The starting design is a nanobody of 121 residues, set against a largely helical face of ribosomal protein L7Ae from Bacillaceae. All structures and outcomes here are computed predictions, and none has been tested at the bench. Residues are numbered sequentially along each chain, without an antibody numbering scheme.

Target sequence: MTASFLSFLGLAARAGRVKTGDDTVLKEMRKGSLHLVIIASDASPNTQKKFRDKSSYYHVPMLIAKDRDSLGQAIGKHSRVIVGVTDKGFANKLISMLDD

Starting nanobody sequence: EVQLVESGGGLVQPGGSLRLSCAASGRLPSNYIMGWFRQAPGKGRELVASIDIGDGFTYYPDSVEGRFTISRDNAKRMVYLQMNSLRAEDTAVYYCAAVLNEGDSAPKFYWGQGTQVTVSS

Here is the predicted structure of the unmutated complex.
């Protein structure tokens, strides 16, 4: 039994290893500082495509998971469509929780 | 409804070791995360170790990796932080934390009262 995806995301946010927002996450992606991007499953098709194209270009793993309210609440914010993880260890753990 | 109590802090010389303990009580689910944060004067809280109670996965930031080890005793509902090769910059109040999440609800953080660690010659 493992802790939930949202619990680890919340821990990562409290550890200062999370960025959110379209421009902020893209900036981190271009800098090579982003190790995972999470897109809410209720994000628009345009947003999903934009981040799929960008994440592919910059070789950053992408997950589509949960919804904007769950993601926002997990990181102590309002609803959030786009969440970036800036720590490889947290990123790898979060990816593994959804691959299973 | 979850209570966390830290112990084991104190004064230690550079290069020394300390072991912190965190006792958890109250209603705890089968899956949760325990962690240690620290806060130096004038700074924010910094995560220094975490452990997934379920599968034992551990995480450490670069600043303490190789020096700090988190471990657990599920039967006693205890979590430990072994701190070796201590440096002056490790001086801080150390807080035990628990992160609980049931289903898709927002995760909840619970904090202990903190225990002081001072590394000074």
């Amino acid at each position: 039994m493992t802790a939930s995806f949202l619990s680890f995301l919340g821990l990562a946010a409290r550890a200062g290893r999370v960025k959110t927002g379209d421009d902020t996450v893209l900036k981190e992606m271009r800098k090579g500082s982003l190790h995972l991007v999470i897109i809410a499953s209720d994000a628009s098709p345009n947003t999903q495509k934009k981040f799929r194209d960008k994440s592919s270009y910059y070789h950053v793993p992408m997950l589509i998971a949960k919804d904007r309210d769950s993601l926002g609440q997990a990181i102590g914010k309002h609803s959030r469509v786009i969440v970036g993880v800036t720590d490889k260890g947290f990123a790898n753990k979060l990816i593994s929780m959804l691959d299973d | 409804e979850v209570q966390l109590v830290e112990s084991g802090g104190g004064l230690v010389q550079p290069g020394g070791s300390l072991r912190l303990s965190c006792a958890a009580s109250g209603r705890l689910p089968s899956n949760y995360i325990m962690g240690w944060f620290r806060q130096a004067p004038g700074k924010g809280r910094e995560l220094v170790a975490s452990i997934d109670i379920g599968d034992g996965f551990t995480y450490y930031p670069d600043s303490v990796e190789g020096r700090f080890t988190i471990s657990r005793d599920n039967a006693k509902r205890m979590v430990y932080l072994q701190m070796n090769s201590l440096r002056a910059e490790d001086t801080a109040v150390y807080y035990c934390a628990a992160v609980l999440n049931e289903g898709d609800s927002a995760p909840k953080f619970y904090w202990g009262q903190g225990t002081q660690v001072t590394v000074s010659s």

The nanobody lies along the target helix that carries S7, F8, L11 and R14, using its framework as well as its loops. Framework residues F37, L47 and W111 cover the stretch around target L11 and R14. CDR1 meets the target's N-terminus, CDR2 reaches target F8, D87, F90 and K93, and CDR3 spans the helix and extends to target K66, Q73 and A74. Each round applies one or more swaps to the template, the best design so far, and is judged against it.

Round 1 makes I33R in CDR1, and the predicted effect is strongly negative. The isoleucine rests against target A3, S7 and F8, whereas the arginine variant has no reliable placement on the target. A long, charged side chain probably suits this compact, mostly nonpolar patch poorly.

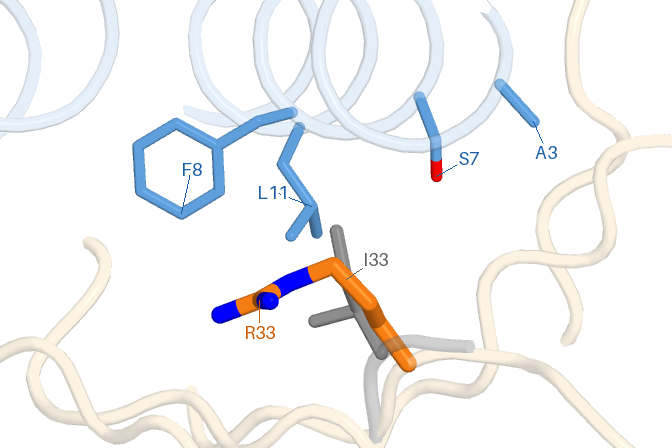
I33R beside target A3, S7, F8 and L11, with the old side chain in gray, the new one in orange and target residues in blue. Each close-up shows one of several predicted models, with close polar atoms joined by dashes; the text goes by what most predictions agree on, which may be fewer bonds.

In round 2, F57I/N101R is predicted to diminish binding sharply. F57 in CDR2 ordinarily lies against target F8 and K93, while N101 in CDR3 hydrogen-bonds to target S4 and touches S7. The variant yields no trustworthy complex, and the loss cannot be divided between removing the ring and adding the charge.

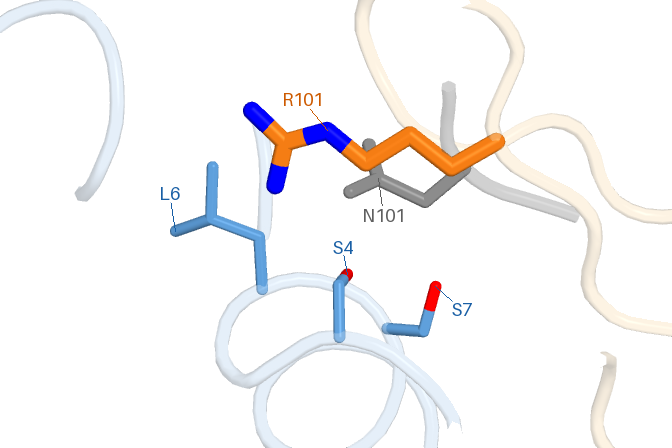
N101R near target S4, L6 and S7, with the variant laid onto the template's pose.

Round 3 brings D55S/Y59S, both in CDR2, for a large predicted loss. D55 forms a salt bridge with target K93, and Y59 hydrogen-bonds to target D87 while covering G89 and F90. Serine offers neither the charge of one nor the reach of the other. The variant's position is uncertain, and either swap could be responsible.

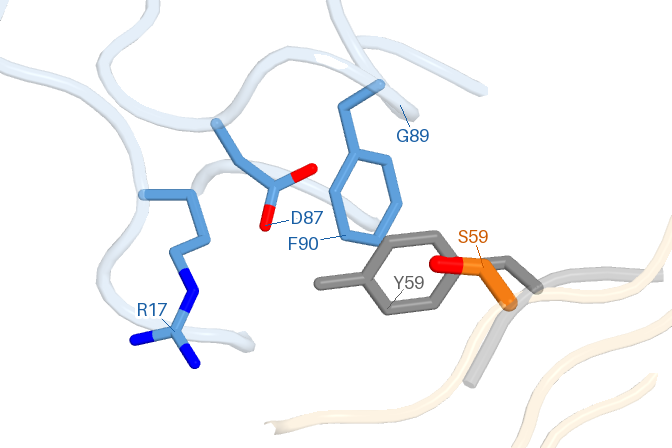
Y59S with target R17, D87, G89 and F90.

V99F, in round 4, is predicted to be deleterious. This CDR3 valine touches target S7. The phenylalanine meets target L11 instead, and the binder's F109 loses its own contact with that leucine. The added bulk seems to disturb existing packing more than it extends it.

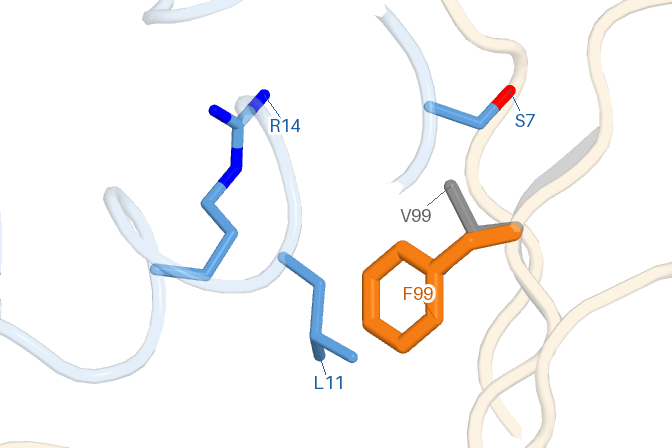
V99F with target S7, L11 and R14.

For F109A in round 5, the predicted effect is strongly negative. The CDR3 ring lies across target G10, L11 and R14, but alanine reaches only R14. Binder L47 also leaves target L11, and new contacts from binder N31, F37 and V99 do not compensate. Glycine leaves an open patch on a helix, which a broad ring can plausibly cover and a methyl group cannot.

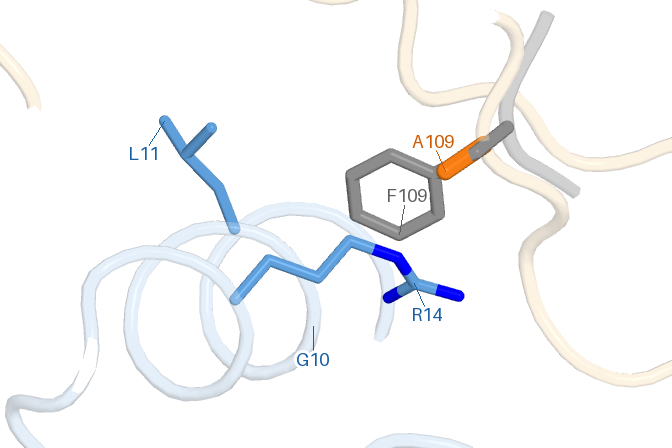
F109A with target G10, L11 and R14.

Round 6 introduces S50K in CDR2, which is predicted to diminish binding greatly. The serine only grazes target L11, and with lysine no dependable arrangement of the two proteins emerges. The likely difficulty is fitting a long, charged side chain beside a hydrophobic residue in the middle of the interface.

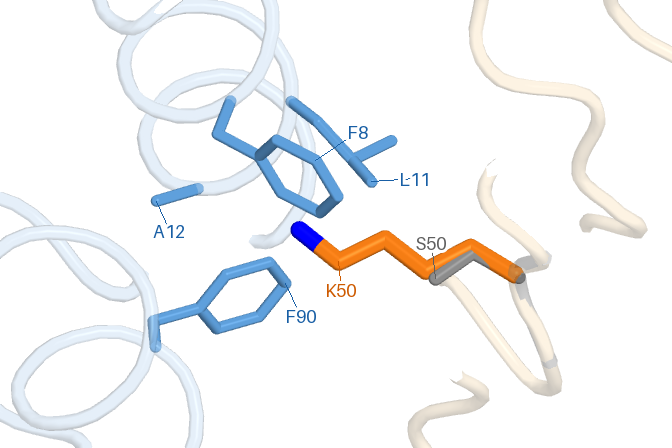
S50K near target F8, L11, A12 and F90, with the variant laid onto the template's pose.

Round 7, F109I, gives a predicted loss. Like alanine, isoleucine keeps the contact with target R14 and gives up G10 and L11, although the penalty is milder. Hydrophobic bulk appears to recover part of what phenylalanine provides, but a branched chain does not reproduce its flat surface.

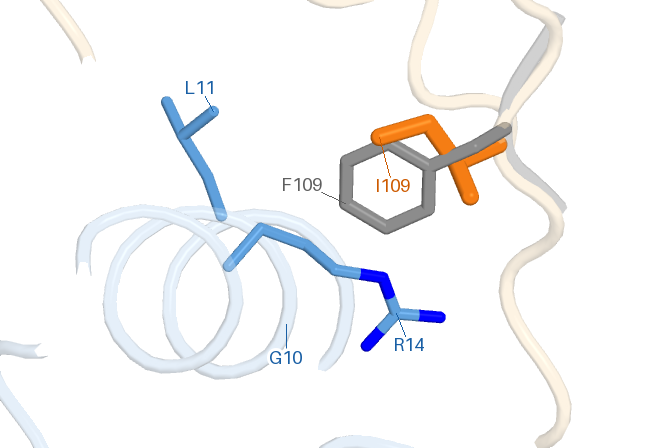
F109I with target G10, L11 and R14.

The I33K/G54A pair of round 8 is predicted to be highly deleterious. It puts a positive charge where isoleucine meets target A3, S7 and F8, and adds a methyl group to a CDR2 glycine that just brushes target M1. The complex cannot be modelled with confidence. The resemblance to I33R casts suspicion on the lysine, but G54A may also contribute.

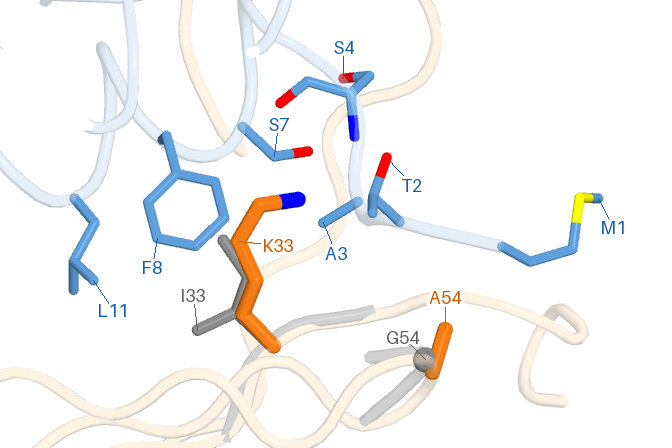
I33K/G54A near target M1, T2, A3, S7 and F8, with the variant laid onto the template's pose.

Round 9 combines N101F/F109T in CDR3, and a large predicted loss follows. Phenylalanine cannot make the asparagine's hydrogen bond to target S4, and threonine is much smaller than the ring over target G10, L11 and R14. No convincing pose is found. The result agrees with the other swaps at 109, though it isolates neither change.

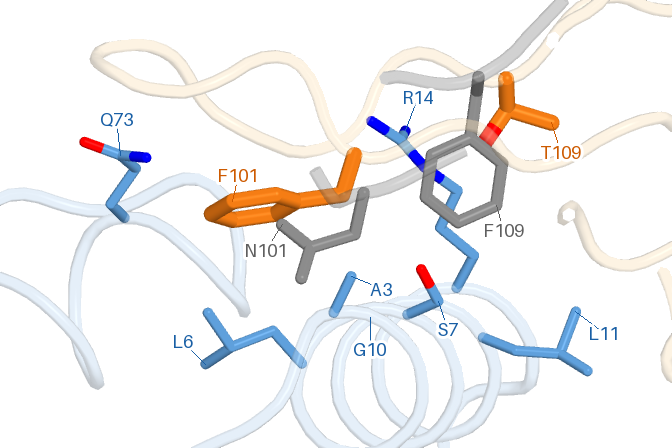
N101F/F109T with target L6, S7, G10, L11 and R14.

In round 10, F57M has a negative predicted effect. Where phenylalanine sits against target F8 and K93, methionine makes only glancing contact with K93. Binder D52 also loses its salt bridge to that lysine, while binder V99 gains contact with target L11. A flexible chain is probably a poor substitute for a ring that can lean on both an aromatic neighbor and a lysine's hydrocarbon stem.

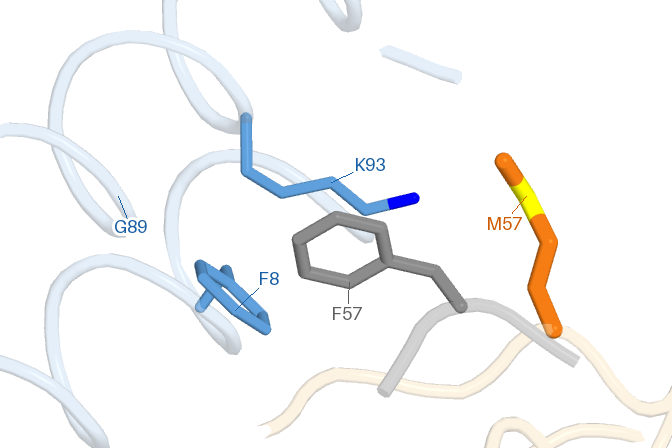
F57M with target F8, G89 and K93.

V99Y, the swap of round 11, is predicted to diminish binding severely. The valine beside target S7 again becomes aromatic, and this time the binder has no well-defined position. Together with V99F, this suggests limited room at 99, with tyrosine's hydroxyl perhaps adding the cost of burying a polar group.

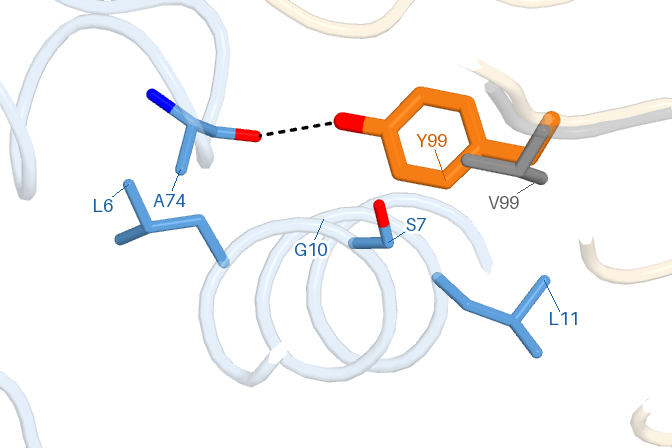
V99Y with target L6, S7, G10, L11 and A74.

Round 12 makes L100F in CDR3, and the predicted effect is positive. Leucine and phenylalanine alike only skim target S7, so direct contact does not explain the gain. Next door, binder N101 acquires a hydrogen bond to S7, while binder Y59 loses its bond to target D87. The ring may act indirectly, by settling the loop. L100F joins the template.

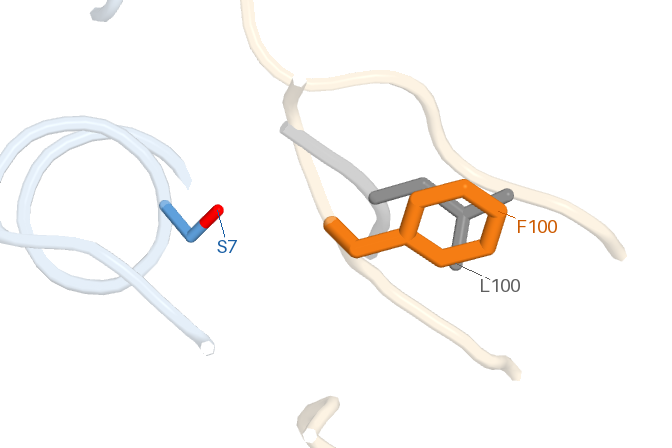
L100F beside target S7.

Round 13 applies N101F to this template, at a large predicted loss. The asparagine hydrogen-bonds to target S4 and S7, the latter through its backbone too, whereas the ring makes only nonpolar contact with target L6 and S7. Binder D52 leaves target F8 and binder D104 loses its salt bridge to target K66, although Y59 regains its bond to target D87. A small polar amide seems better matched to these serines than a bulky ring.

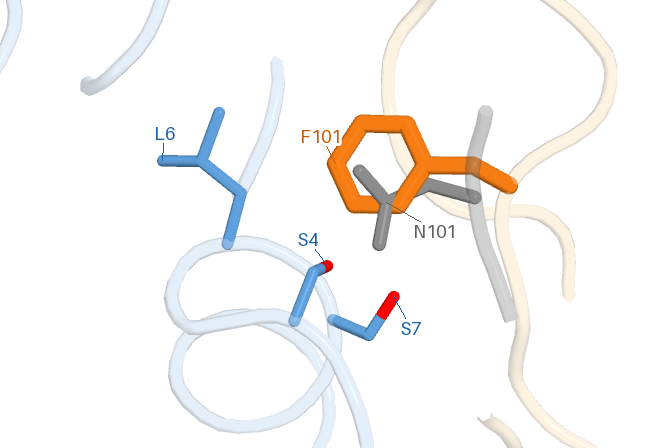
N101F with target S4, L6 and S7.

S50L in round 14 is predicted to be deleterious. Leucine reaches target L11 and F90, where serine scarcely makes contact, and binder V99 also meets L11. However, framework L47 loses its hold on that same residue. Considered alongside S50K, the result suggests that larger side chains crowd this spot even when their chemistry matches the target.

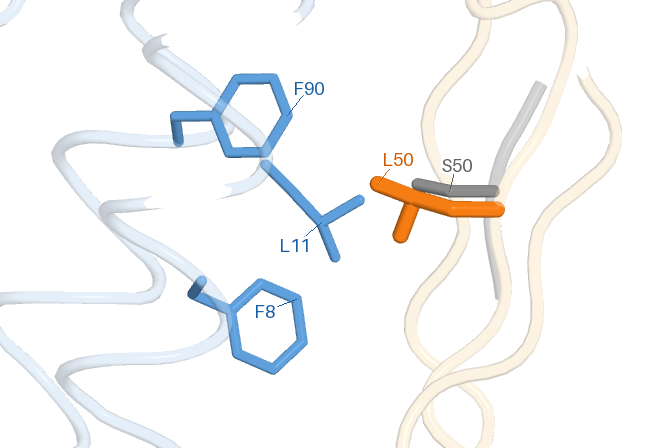
S50L with target F8, L11 and F90.

Round 15 brings S30T in CDR1, which is predicted to be neutral. Both side chains sit at the fringe of target M1, and the extra methyl group makes no evident difference at this edge of the interface. The template keeps its serine.

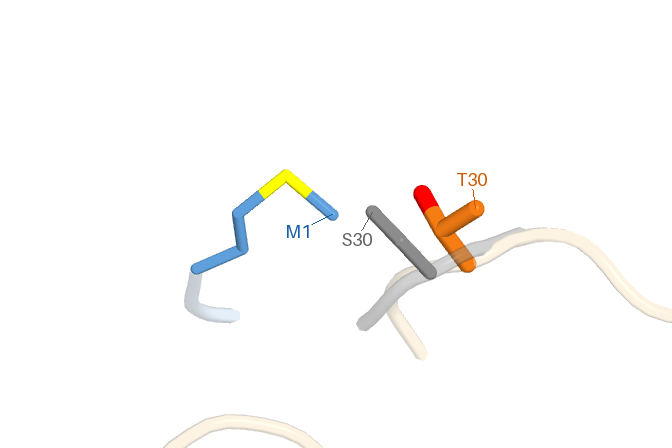
S30T beside target M1.

With N101Y/P107N in round 16, the predicted effect is strongly negative. Tyrosine touches target L6 and keeps the backbone bond to S7, but loses the amide's bonds to S4 and S7. At 107, also in CDR3, proline's close fit against target L6, S7 and A74 gives way to hydrogen bonds with their backbones and the S7 side chain. As with N101F, binder D52 parts from target F8 and binder D104 from target K66. The ring at 101 could account for the loss, so P107N cannot be judged separately, but its new bonds do not rescue the pair.

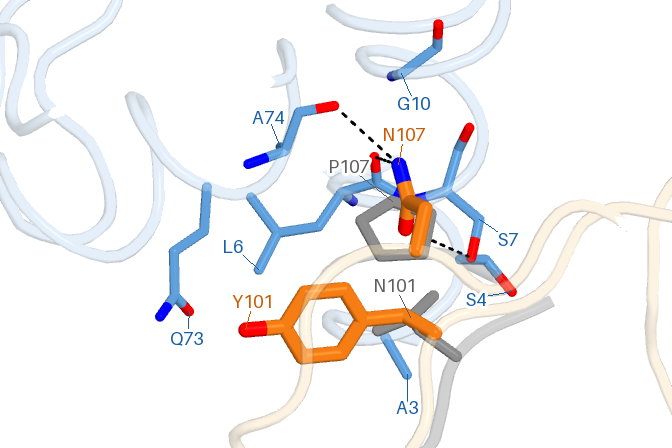
N101Y/P107N with target S4, L6, S7 and A74.

Round 17 makes D52I in CDR2, a swap predicted to boost binding. The aspartate touches target F8 and forms a salt bridge with K93, while isoleucine makes nonpolar contact with both. Binder Y59 trades a hydrogen bond to target R17 for one to D87 and meets G89, and framework W111 settles against target R14. A carboxylate beside an aromatic ring may cost more in lost hydration than its salt bridge repays, especially with binder D55 close enough to pair with K93. D52I is carried forward.

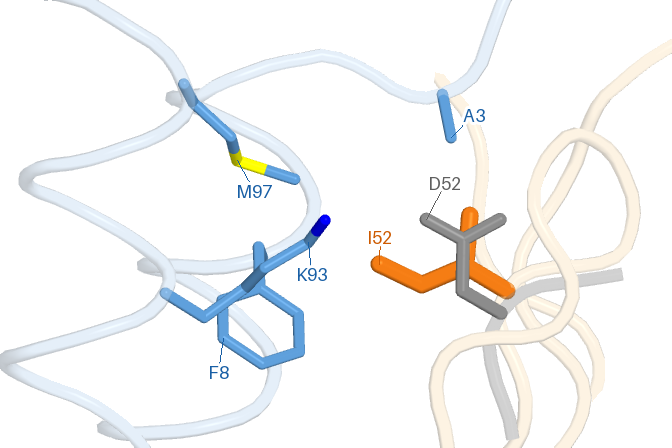
D52I with target A3, F8, K93 and M97.

In round 18, L28I/N31D in CDR1 produces a predicted gain. Residue 28 has no lasting target contact in either form, and residue 31 moves from target T2 and A3 to M1. Binder I52 picks up target A3, and binder D104 meets target S70 while approaching the like-charged D67. Meanwhile, binder N101 loses its bonds to target S7 and binder F109 leaves target L11. These mixed changes do not clearly explain the gain, and neither swap can be credited alone. Both enter the template.

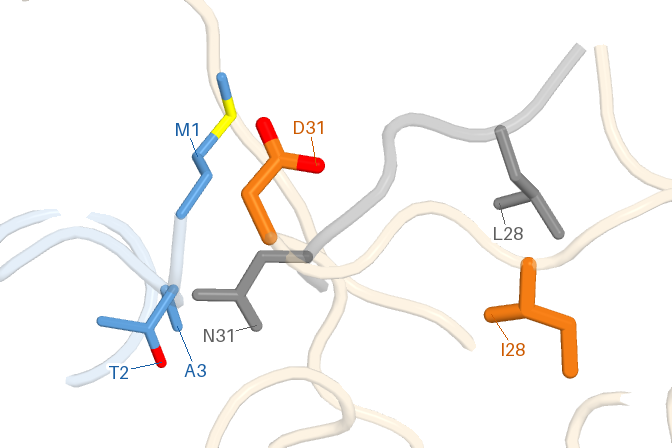
L28I/N31D with target M1, T2 and A3.

The best design overall carries L28I/N31D/D52I/L100F. It shows a large predicted gain over the start, and its interface is modelled with confidence.

Final nanobody sequence: EVQLVESGGGLVQPGGSLRLSCAASGRIPSDYIMGWFRQAPGKGRELVASIIIGDGFTYYPDSVEGRFTISRDNAKRMVYLQMNSLRAEDTAVYYCAAVFNEGDSAPKFYWGQGTQVTVSS

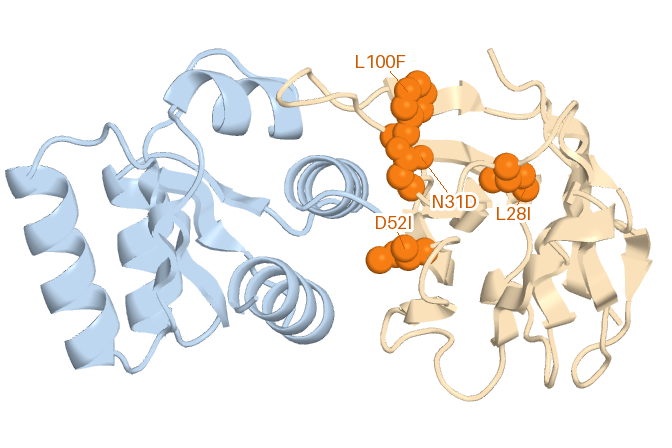
The whole final complex, with the target in pale blue, the binder in pale orange and the side chains that differ from the start as orange spheres.

The predictions favor a binder that covers the target's nonpolar surface with closely fitted side chains. Around target A3 and F8, that means isoleucine at binder positions 33 and 52 and an aromatic ring at 57. Over target G10 and R14, phenylalanine at 109 is preferred to smaller residues. Framework F37, L47 and W111 complete the cover around target L11 and R14, and P107 fits against target S7 and A74, although none of these is varied alone.

Polar groups are favored where they have specific partners, most clearly asparagine at binder position 101 for target S4. The best design also keeps D55 for target K93 and Y59 for target D87, which are tested only together. Phenylalanine at 100 and the I28/D31 pair are predicted to help, possibly by shaping their loops.

The predictions argue against positive charge at binder position 33, long or bulky side chains at 50, aromatic rings at 99 or 101, and giving up the rings at 57 or 109. On this target, a new contact or a salt bridge appears worthwhile only when it suits the packing around it.